Shaping an antibody against a TerB family protein

A tryptophan sits on a helix in the middle of this binding site, with hydrophobic neighbors around it and acidic side chains farther out. It belongs to a TerB family tellurite resistance protein from Cyanobacteriota, the target for the antibody Fv described here.

Target sequence: MTTQVLSSPPALDEMFAHVWTAGHLTRDERKTLMSVVLSSTLSAEEKEVLDRIFHAVRRGWLKILD

Starting antibody: VH: QVQLQESGPGLVKPSETLSLTCTVSGGFDEKQPQLLGWIRQPPGKGLEWIGSIGRAPLTTYNPSLKSRVTISVDTSKNQFSLKMNSMTAADTAVYYCARSVYRRSYSGNYKYYILFDYWGQGTLVTVSS VL: QSALTQPPSVSGAPGQRVAISCTGSSANIGPRRAVHWYQQLPRTAPKLLIYGSSNRPSGVPDRFSGSQSGTSASLVITGLQPEDEADYFCQSNGYLGLRTVFGTGTKVTVL

Co-folded model of the target and the binder:
Amino acid sequence: MTTQVLSSPPALDEMFAHVWTAGHLTRDERKTLMSVVLSSTLSAEEKEVLDRIFHAVRRGWLKILD
Amino acid sequence: QVQLQESGPGLVKPSETLSLTCTVSGGFDEKQPQLLGWIRQPPGKGLEWIGSIGRAPLTTYNPSLKSRVTISVDTSKNQFSLKMNSMTAADTAVYYCARSVYRRSYSGNYKYYILFDYWGQGTLVTVSS
Amino acid sequence: QSALTQPPSVSGAPGQRVAISCTGSSANIGPRRAVHWYQQLPRTAPKLLIYGSSNRPSGVPDRFSGSQSGTSASLVITGLQPEDEADYFCQSNGYLGLRTVFGTGTKVTVL
Repeated sequence: MTTQVLSSPPALDEMFAHVWTAGHLTRDERKTLMSVVLSSTLSAEEKEVLDRIFHAVRRGWLKILD
Repeated sequence: QVQLQESGPGLVKPSETLSLTCTVSGGFDEKQPQLLGWIRQPPGKGLEWIGSIGRAPLTTYNPSLKSRVTISVDTSKNQFSLKMNSMTAADTAVYYCARSVYRRSYSGNYKYYILFDYWGQGTLVTVSS
Repeated sequence: QSALTQPPSVSGAPGQRVAISCTGSSANIGPRRAVHWYQQLPRTAPKLLIYGSSNRPSGVPDRFSGSQSGTSASLVITGLQPEDEADYFCQSNGYLGLRTVFGTGTKVTVL
């Protein structure tokens, strides 16, 4: 029995581009971003962009969708 | 068919603020992920990206221009604005707005990219006393 | 932020092949950073010519082709025509894909 339990998470730059163009964040994207923050060493640029995304979520500028 | 049109003054005095508007008509689909970019081209020179604005009005700017540029949107009018402070002769250029799209590709190693598929005709802005 | 590097000019006779290079860094061009190409005819706005390094939009002749390897990309024009005389710009993205970077531009002259 072979089940694809997990696909690889989208690369951060893919998610960033999608967030900028679509103007929202999916729940799966939020989970992936949180997982990356907790388990990864991030570059200064990655930290900066993540801060902008989470700040926008806290301000209500970005909505989290299903 | 998507159409973009820049409007604003063709002449700006040194130290003053440039204000341009881009009106987007036809083909602008609220359901598709899209950005609007501002690009300029000094006469006889290359293209310089100024900045872009997306939905949730998230902006990105060219770092060399960021301190004096503001891009904004009025979604009720499909109008996008560029303001650039402290204009100098070096800012003389044709200013373009362009629709920027998010594209995904499933071939090769490229999964997505942002590019400009429709451009306005451009408007010449001259900075002169 | 540095522009992508292109040769200032290339030339060829009608019917010949010309190639235009576009060189960046791993932050701009690479497996996840595609290159797009624009044609700018005299006194007109740029027009999208190639996207995703190798894809032609509808209406672009098949004599235009693109490729990418390492931190460089290439635009090739085969069967060069007089109407291909124009400026050509490459474009990619930096800053985790959120910033746009244009190349320095290449003038193609048809001899």

None of these antibodies was made or assayed, so every structure and outcome is a prediction. Numbering is sequential along each chain. Antibody residues are marked heavy or light, and all others belong to the target.

In the starting model, that tryptophan, W20, lay against heavy L35, heavy L58, heavy T60 and light L98. Light R32 and light R33 formed salt bridges with D13, and the third light loop covered F16 and V49. Each trial changed the best design so far, called the baseline.

Trial 1. Heavy R55->F + heavy T59->I + light R32->K + light L98->I was disfavored by the calculation. In the baseline, heavy R55 touched A22, the heavy T59 backbone hydrogen-bonded to R52, light R32 paired with D13, and light L98 met F16, W20 and V49. The variant could not be placed reliably, leaving the cause open.

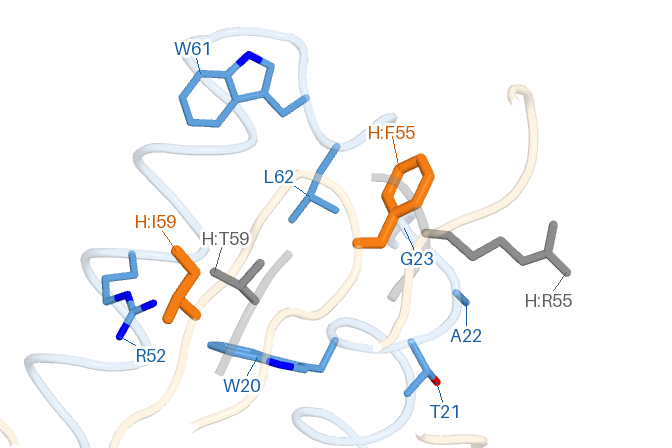
Heavy R55->F + heavy T59->I near A22 and R52, with old side chains gray, new ones orange and target residues blue. Each close-up shows one of several predicted models, with close polar atoms joined by dashes; the text goes by what most predictions agree on, which may be fewer bonds.

Trial 2. Heavy R55->W + heavy R104->T + heavy Y112->F came out behind in the prediction. The antibody shifted, and heavy W55 made a backbone hydrogen bond with W20. However, heavy 104 lost its faint touch on E14, heavy 112 left D13, E14 and A17, and light L96 left F16. Those losses may have outweighed the new bond.

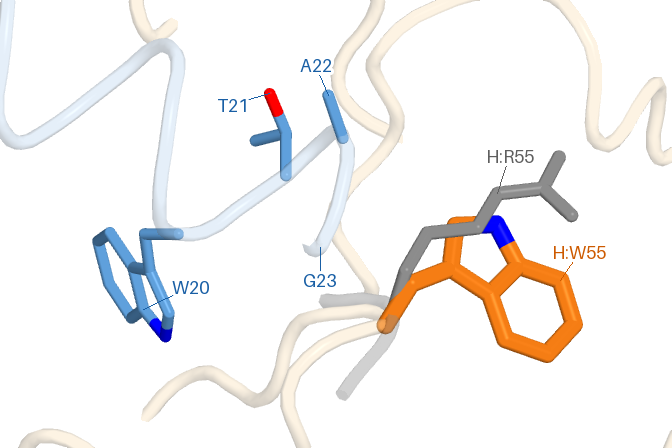
Heavy R55->W beside target W20, T21, A22 and G23.

Trial 3. Heavy P57->R + heavy Y112->F + light N93->L gave a predicted gain and became the baseline. Heavy R57 lay against W61, where proline had made no lasting contact; arginine's flat, charged end generally suits an aromatic ring. Heavy F112 gave up tyrosine's hydrogen bonds to the target backbone but stayed against D13, E14 and A17. Light 93 remained out of contact. Elsewhere, heavy T59 gained a backbone hydrogen bond to W20, heavy K66 paired with E48, and light Y95 bonded to S43, so the benefit may have been shared.

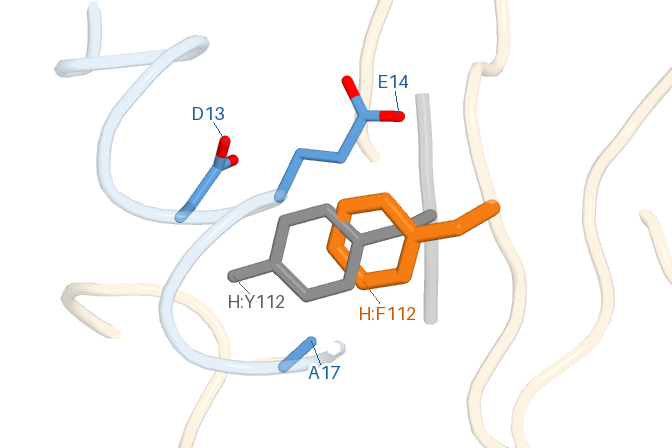
Heavy Y112->F with target D13, E14 and A17.

Trial 4. Heavy L35->F + heavy T60->P + heavy F112->I + light R99->N brought a large predicted loss. Heavy L35 had touched W20 and T21, heavy T60 had grazed W20, heavy F112 had covered D13, E14 and A17, and light R99 had paired with E45. No dependable structure emerged to show which change mattered.

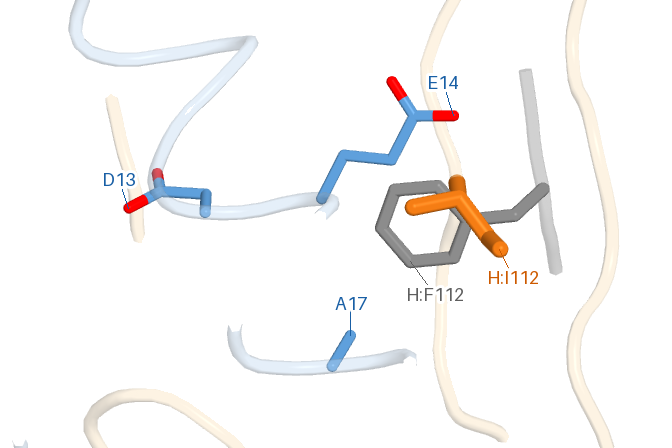
Heavy F112->I beside target D13, E14 and A17.

Trial 5. Heavy R57->W + light R32->W + light R33->Y + light R99->N was strongly disfavored by the calculation. Heavy W57 still met W61, but the light chain's salt bridges to D13 and E45 disappeared, leaving a hydrogen bond from light Y33 to D13 in their place. Neutral side chains were probably poor substitutes for arginine opposite these acids.

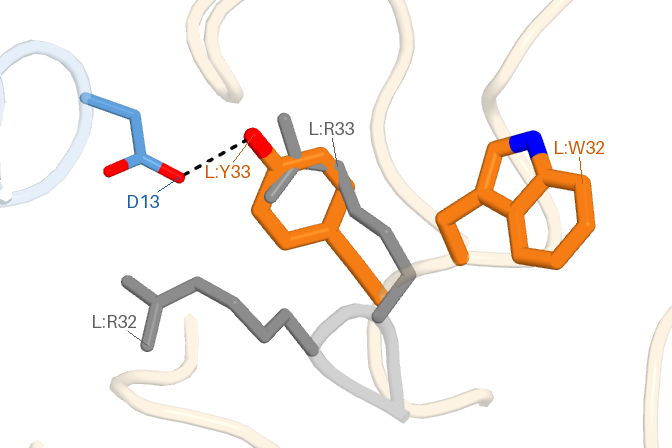
Light R32->W + light R33->Y near target D13, with the old antibody laid onto the new pose.

Trial 6. Heavy R57->S + heavy Y102->F + light L98->K was much less likely to bind, by the model. The original residues had met W61, the A17, H18 and T21 surface, and the F16, W20 and V49 patch, respectively. Burying lysine in that last, hydrophobic patch could be costly, although the variant's placement was too uncertain to confirm it.

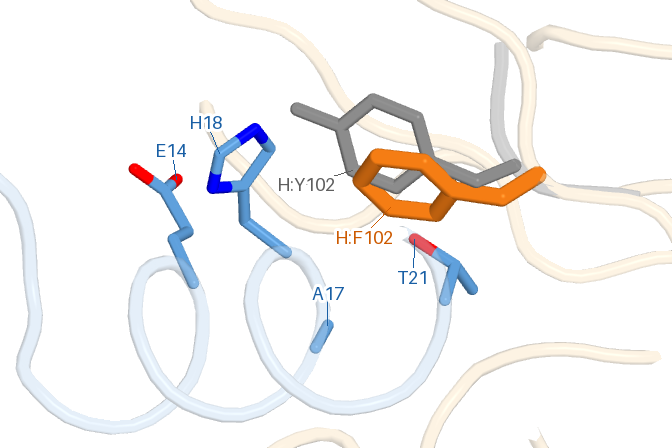
Heavy Y102->F with target E14, A17, H18 and T21.

Trial 7. Heavy L58->I + heavy F112->W + light Y95->F + light R99->K was predicted to destabilize the complex. Heavy I58 traded V19 for F16 and A56 and made a backbone hydrogen bond to W20. Heavy W112 lost E14, light F95 lacked the hydroxyl that had bonded to S43, and light K99 let go of E45. The backbone bond between heavy Q34 and T21 also vanished, suggesting that the new packing came at a price.

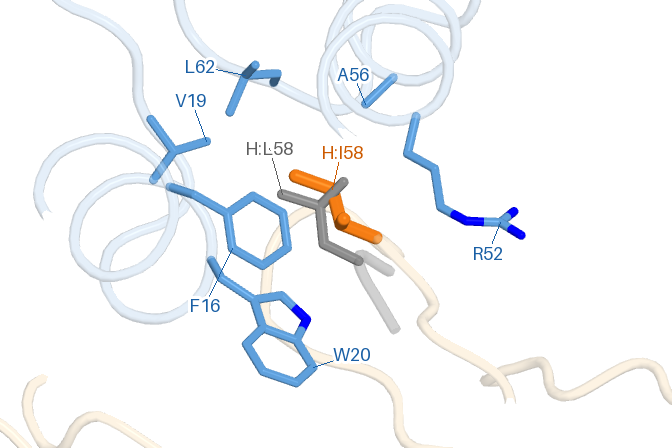
Heavy L58->I among target F16, V19, W20 and A56.

Trial 8. Heavy P33->A + heavy R55->K + light R33->F + light L96->D fell far behind in the prediction. Heavy A33 only brushed T21, where proline had covered T21 and A22. Heavy K55 kept the backbone bond with W20 but lost arginine's bond to T21, and light F33 could not form a salt bridge with D13. Light D96 touched V49 instead of F16, E45 and E46, plausibly repelled by the glutamates.

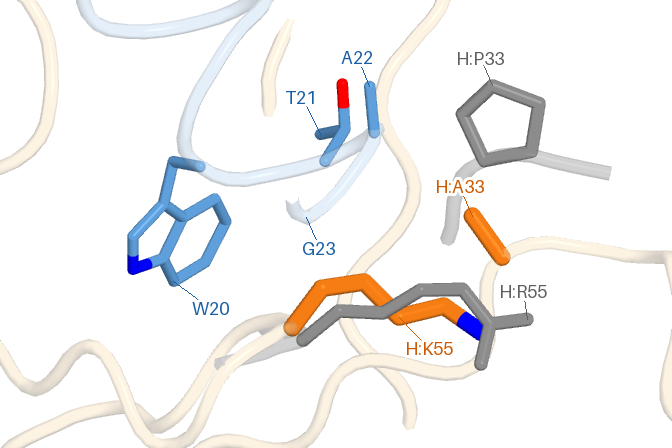
Heavy R55->K + heavy P33->A along target W20 to G23.

Trial 9. With heavy F112->V + light R32->K + light R33->G, the predicted loss was large. All three positions had engaged D13. Now heavy V112 reached only E14 and A17, light K32 scarcely met D13, and light G33 had no side chain to offer. Even with its positive charge, lysine did not reproduce arginine's salt bridge here.

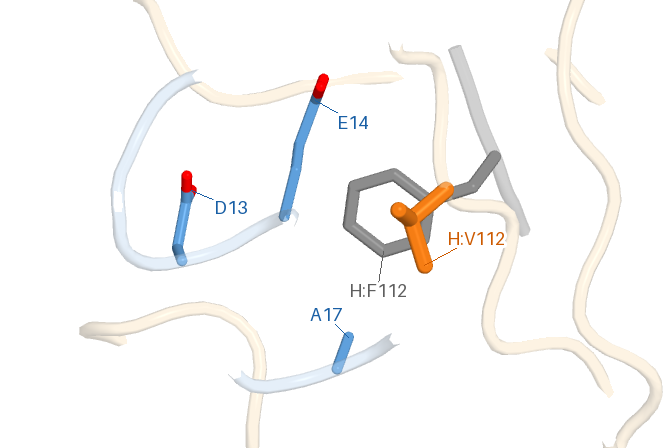
Heavy F112->V next to target D13, E14 and A17.

Trial 10. The calculation strongly disfavored heavy L35->I + heavy T60->V + heavy Y102->R. Heavy I35 retained W20 and T21, and heavy V60 met W20 more fully than threonine had. But heavy R102 abandoned the tyrosine's place against A17, H18 and T21, and heavy T59 lost its bond to W20. Extra packing around the tryptophan apparently could not compensate.

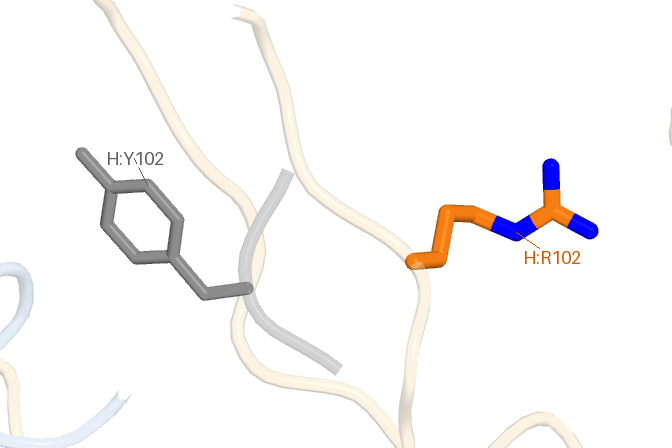
Heavy Y102->R, with the old antibody laid onto the new pose and no target residue close enough to draw.

Trial 11. Heavy P33->R + heavy R55->K + heavy T60->E + light L96->G was predicted to destabilize the complex severely. Heavy R33 gained hydrogen bonds to H18 and T21, and heavy E60 formed a salt bridge with R52. Meanwhile, heavy 55 and heavy Q34 lost their bonds to the backbone of W20 and T21, and light G96 kept just a trace of leucine's contact with F16. The new polar pairs seem to have been worth less than what was lost.

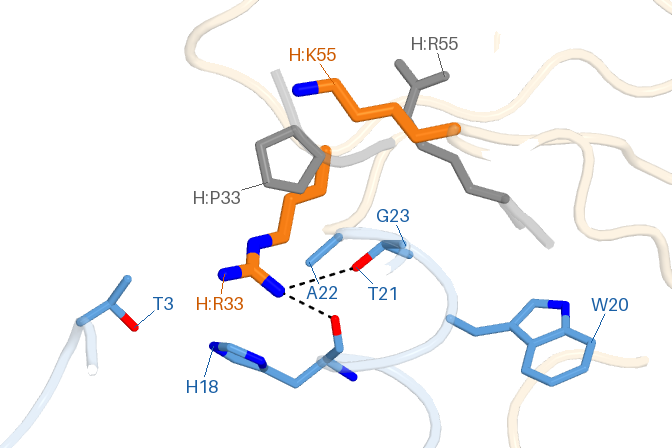
Heavy R55->K + heavy P33->R near target H18, W20, T21 and A22.

Trial 12. Heavy G54->T + heavy R57->V + heavy K111->R + light G97->Y came out far behind in the prediction. Heavy R111 leaned more firmly on E14, but heavy V57 left W61. Heavy T54 only skimmed W20 and T21, and light Y97 lost glycine's slight contact with D13 and A17. The antibody shifted and shed backbone bonds to W20 and T21, perhaps because the glycine sites had little room for side chains.

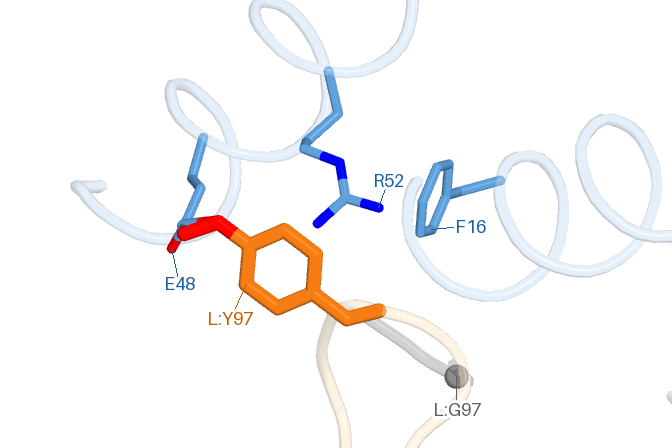
Light G97->Y near target F16, E48 and R52, with the old antibody laid onto the new pose.

Trial 13. Heavy A56->S + light R32->L + light L96->H made binding much less likely, by the model. Heavy A56 had nestled against W61 and L62, light R32 had paired with D13, and light L96 had met F16, E45 and E46. Leucine cannot form a salt bridge, but without a trustworthy structure the explanation remained a guess.

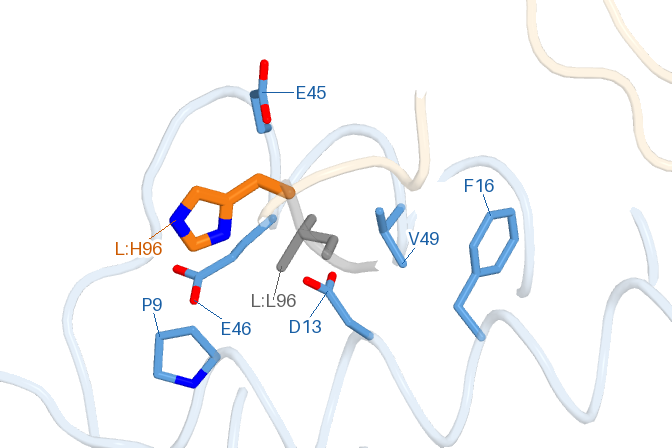
Light L96->H among target F16, E45, E46 and V49.

Trial 14. Heavy R55->H + heavy R57->V + heavy F112->K produced a large predicted loss. These replacements removed the arginine bonded to W20 and T21, the arginine against W61, and the ring over D13, E14 and A17. The model found no convincing arrangement, so the new contacts were unknown.

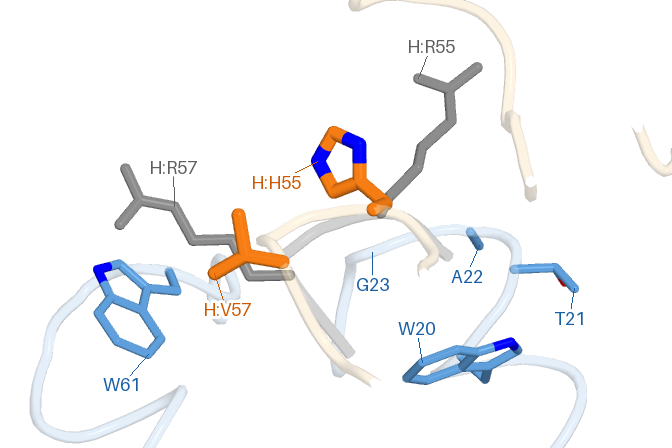
Heavy R55->H + heavy R57->V with target W20, T21 and W61.

Trial 15. Heavy V101->L + heavy S105->T + light Y95->R + light L96->T was favored by the calculation and carried forward as the baseline. Light T96 kept leucine's contacts with F16, E45 and E46, added V49, and hydrogen-bonded to E45. Threonine's methyl and hydroxyl may suit this border between hydrophobic and acidic surfaces. Light R95 lost tyrosine's bond to S43 and sat loosely by D13, S43 and E46. Neither heavy position touched the target steadily before or after, so contacts did not explain any part they played.

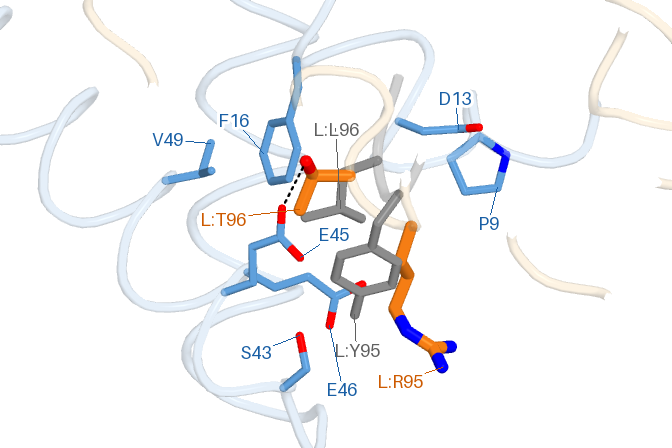
Light L96->T + light Y95->R near target F16, S43, E45, E46 and V49.

Trial 16. Heavy T60->V + light R95->L + light L98->S + light R99->K ended far behind the new baseline in the prediction. Light K99 gained salt bridges with E45 and E48, light L95 stayed peripheral, and heavy V60 moved from W20 to F16. Light S98 kept F16 but lost W20 and V49, probably leaving the hydrophobic patch poorly covered.

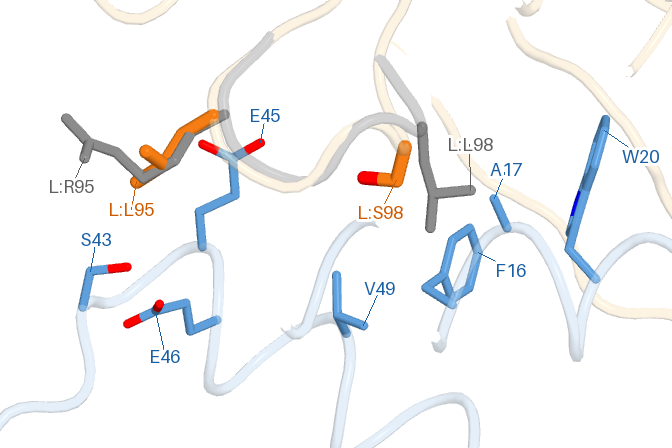
Light L98->S + light R95->L with target F16, W20, S43, E45 and V49.

Trial 17. Heavy L35->I + heavy R55->Y + light R95->K + light T96->L was heavily disfavored by the calculation. Heavy I35 preserved its contacts with W20 and T21, and light K95 remained marginal. Heavy Y55 touched only G23, forfeiting the bonds to W20 and T21, while restoring light L96 removed the E45 hydrogen bond and the V49 contact. Either loss could have contributed.

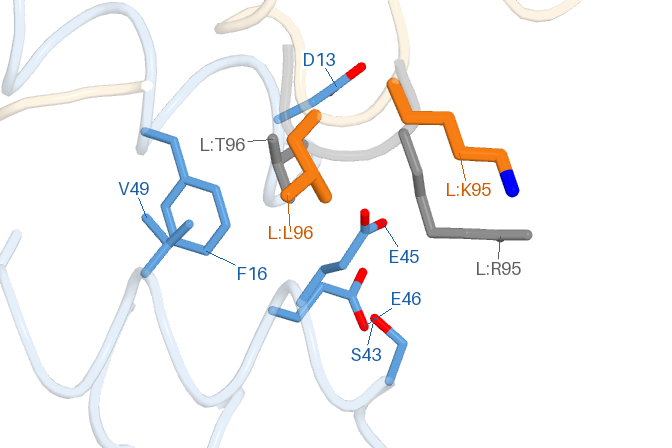
Light T96->L + light R95->K beside target F16, E45, E46 and V49.

The best design came from trial 15. It carried heavy P57->R + heavy V101->L + heavy S105->T + heavy Y112->F + light N93->L + light Y95->R + light L96->T. It finished far ahead of the start in the prediction, with moderate confidence in its interface.

Final antibody: VH: QVQLQESGPGLVKPSETLSLTCTVSGGFDEKQPQLLGWIRQPPGKGLEWIGSIGRARLTTYNPSLKSRVTISVDTSKNQFSLKMNSMTAADTAVYYCARSLYRRTYSGNYKFYILFDYWGQGTLVTVSS VL: QSALTQPPSVSGAPGQRVAISCTGSSANIGPRRAVHWYQQLPRTAPKLLIYGSSNRPSGVPDRFSGSQSGTSASLVITGLQPEDEADYFCQSLGRTGLRTVFGTGTKVTVL

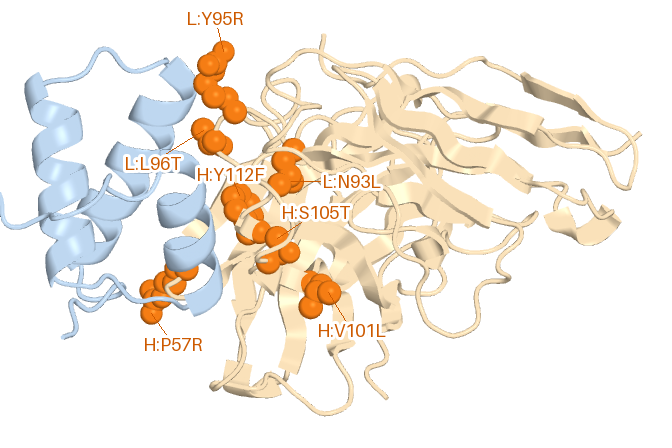
The final complex, with the target pale blue, the antibody pale orange and side chains that differ from the start as orange spheres.

What does this target want? Because replacements always came in groups, preferences at single positions are inferences. At the center, the predictions favored hydrophobic cover for W20 and its neighbors, supplied by leucines at heavy 35, heavy 58 and light 98. They also favored hydrogen bonds to the backbone of W20 and T21 from heavy R55 and heavy Q34, with a small heavy A56 and an arginine at heavy 57 against W61.

Around the acidic edges, the predictions favored arginines at light 32 and light 33 facing D13, and a small, partly polar threonine at light 96 between F16 and E45. Aromatic rings at heavy 102 and heavy 112 covered the helix around A17, with phenylalanine sufficient at the latter.

The calculation disfavored combinations that stripped the arginines from D13, put a polar or charged side chain at light 98, or placed an acid at light 96. New salt bridges or extra packing did not rescue designs that gave up the backbone bonds or the hydrophobic cover around W20.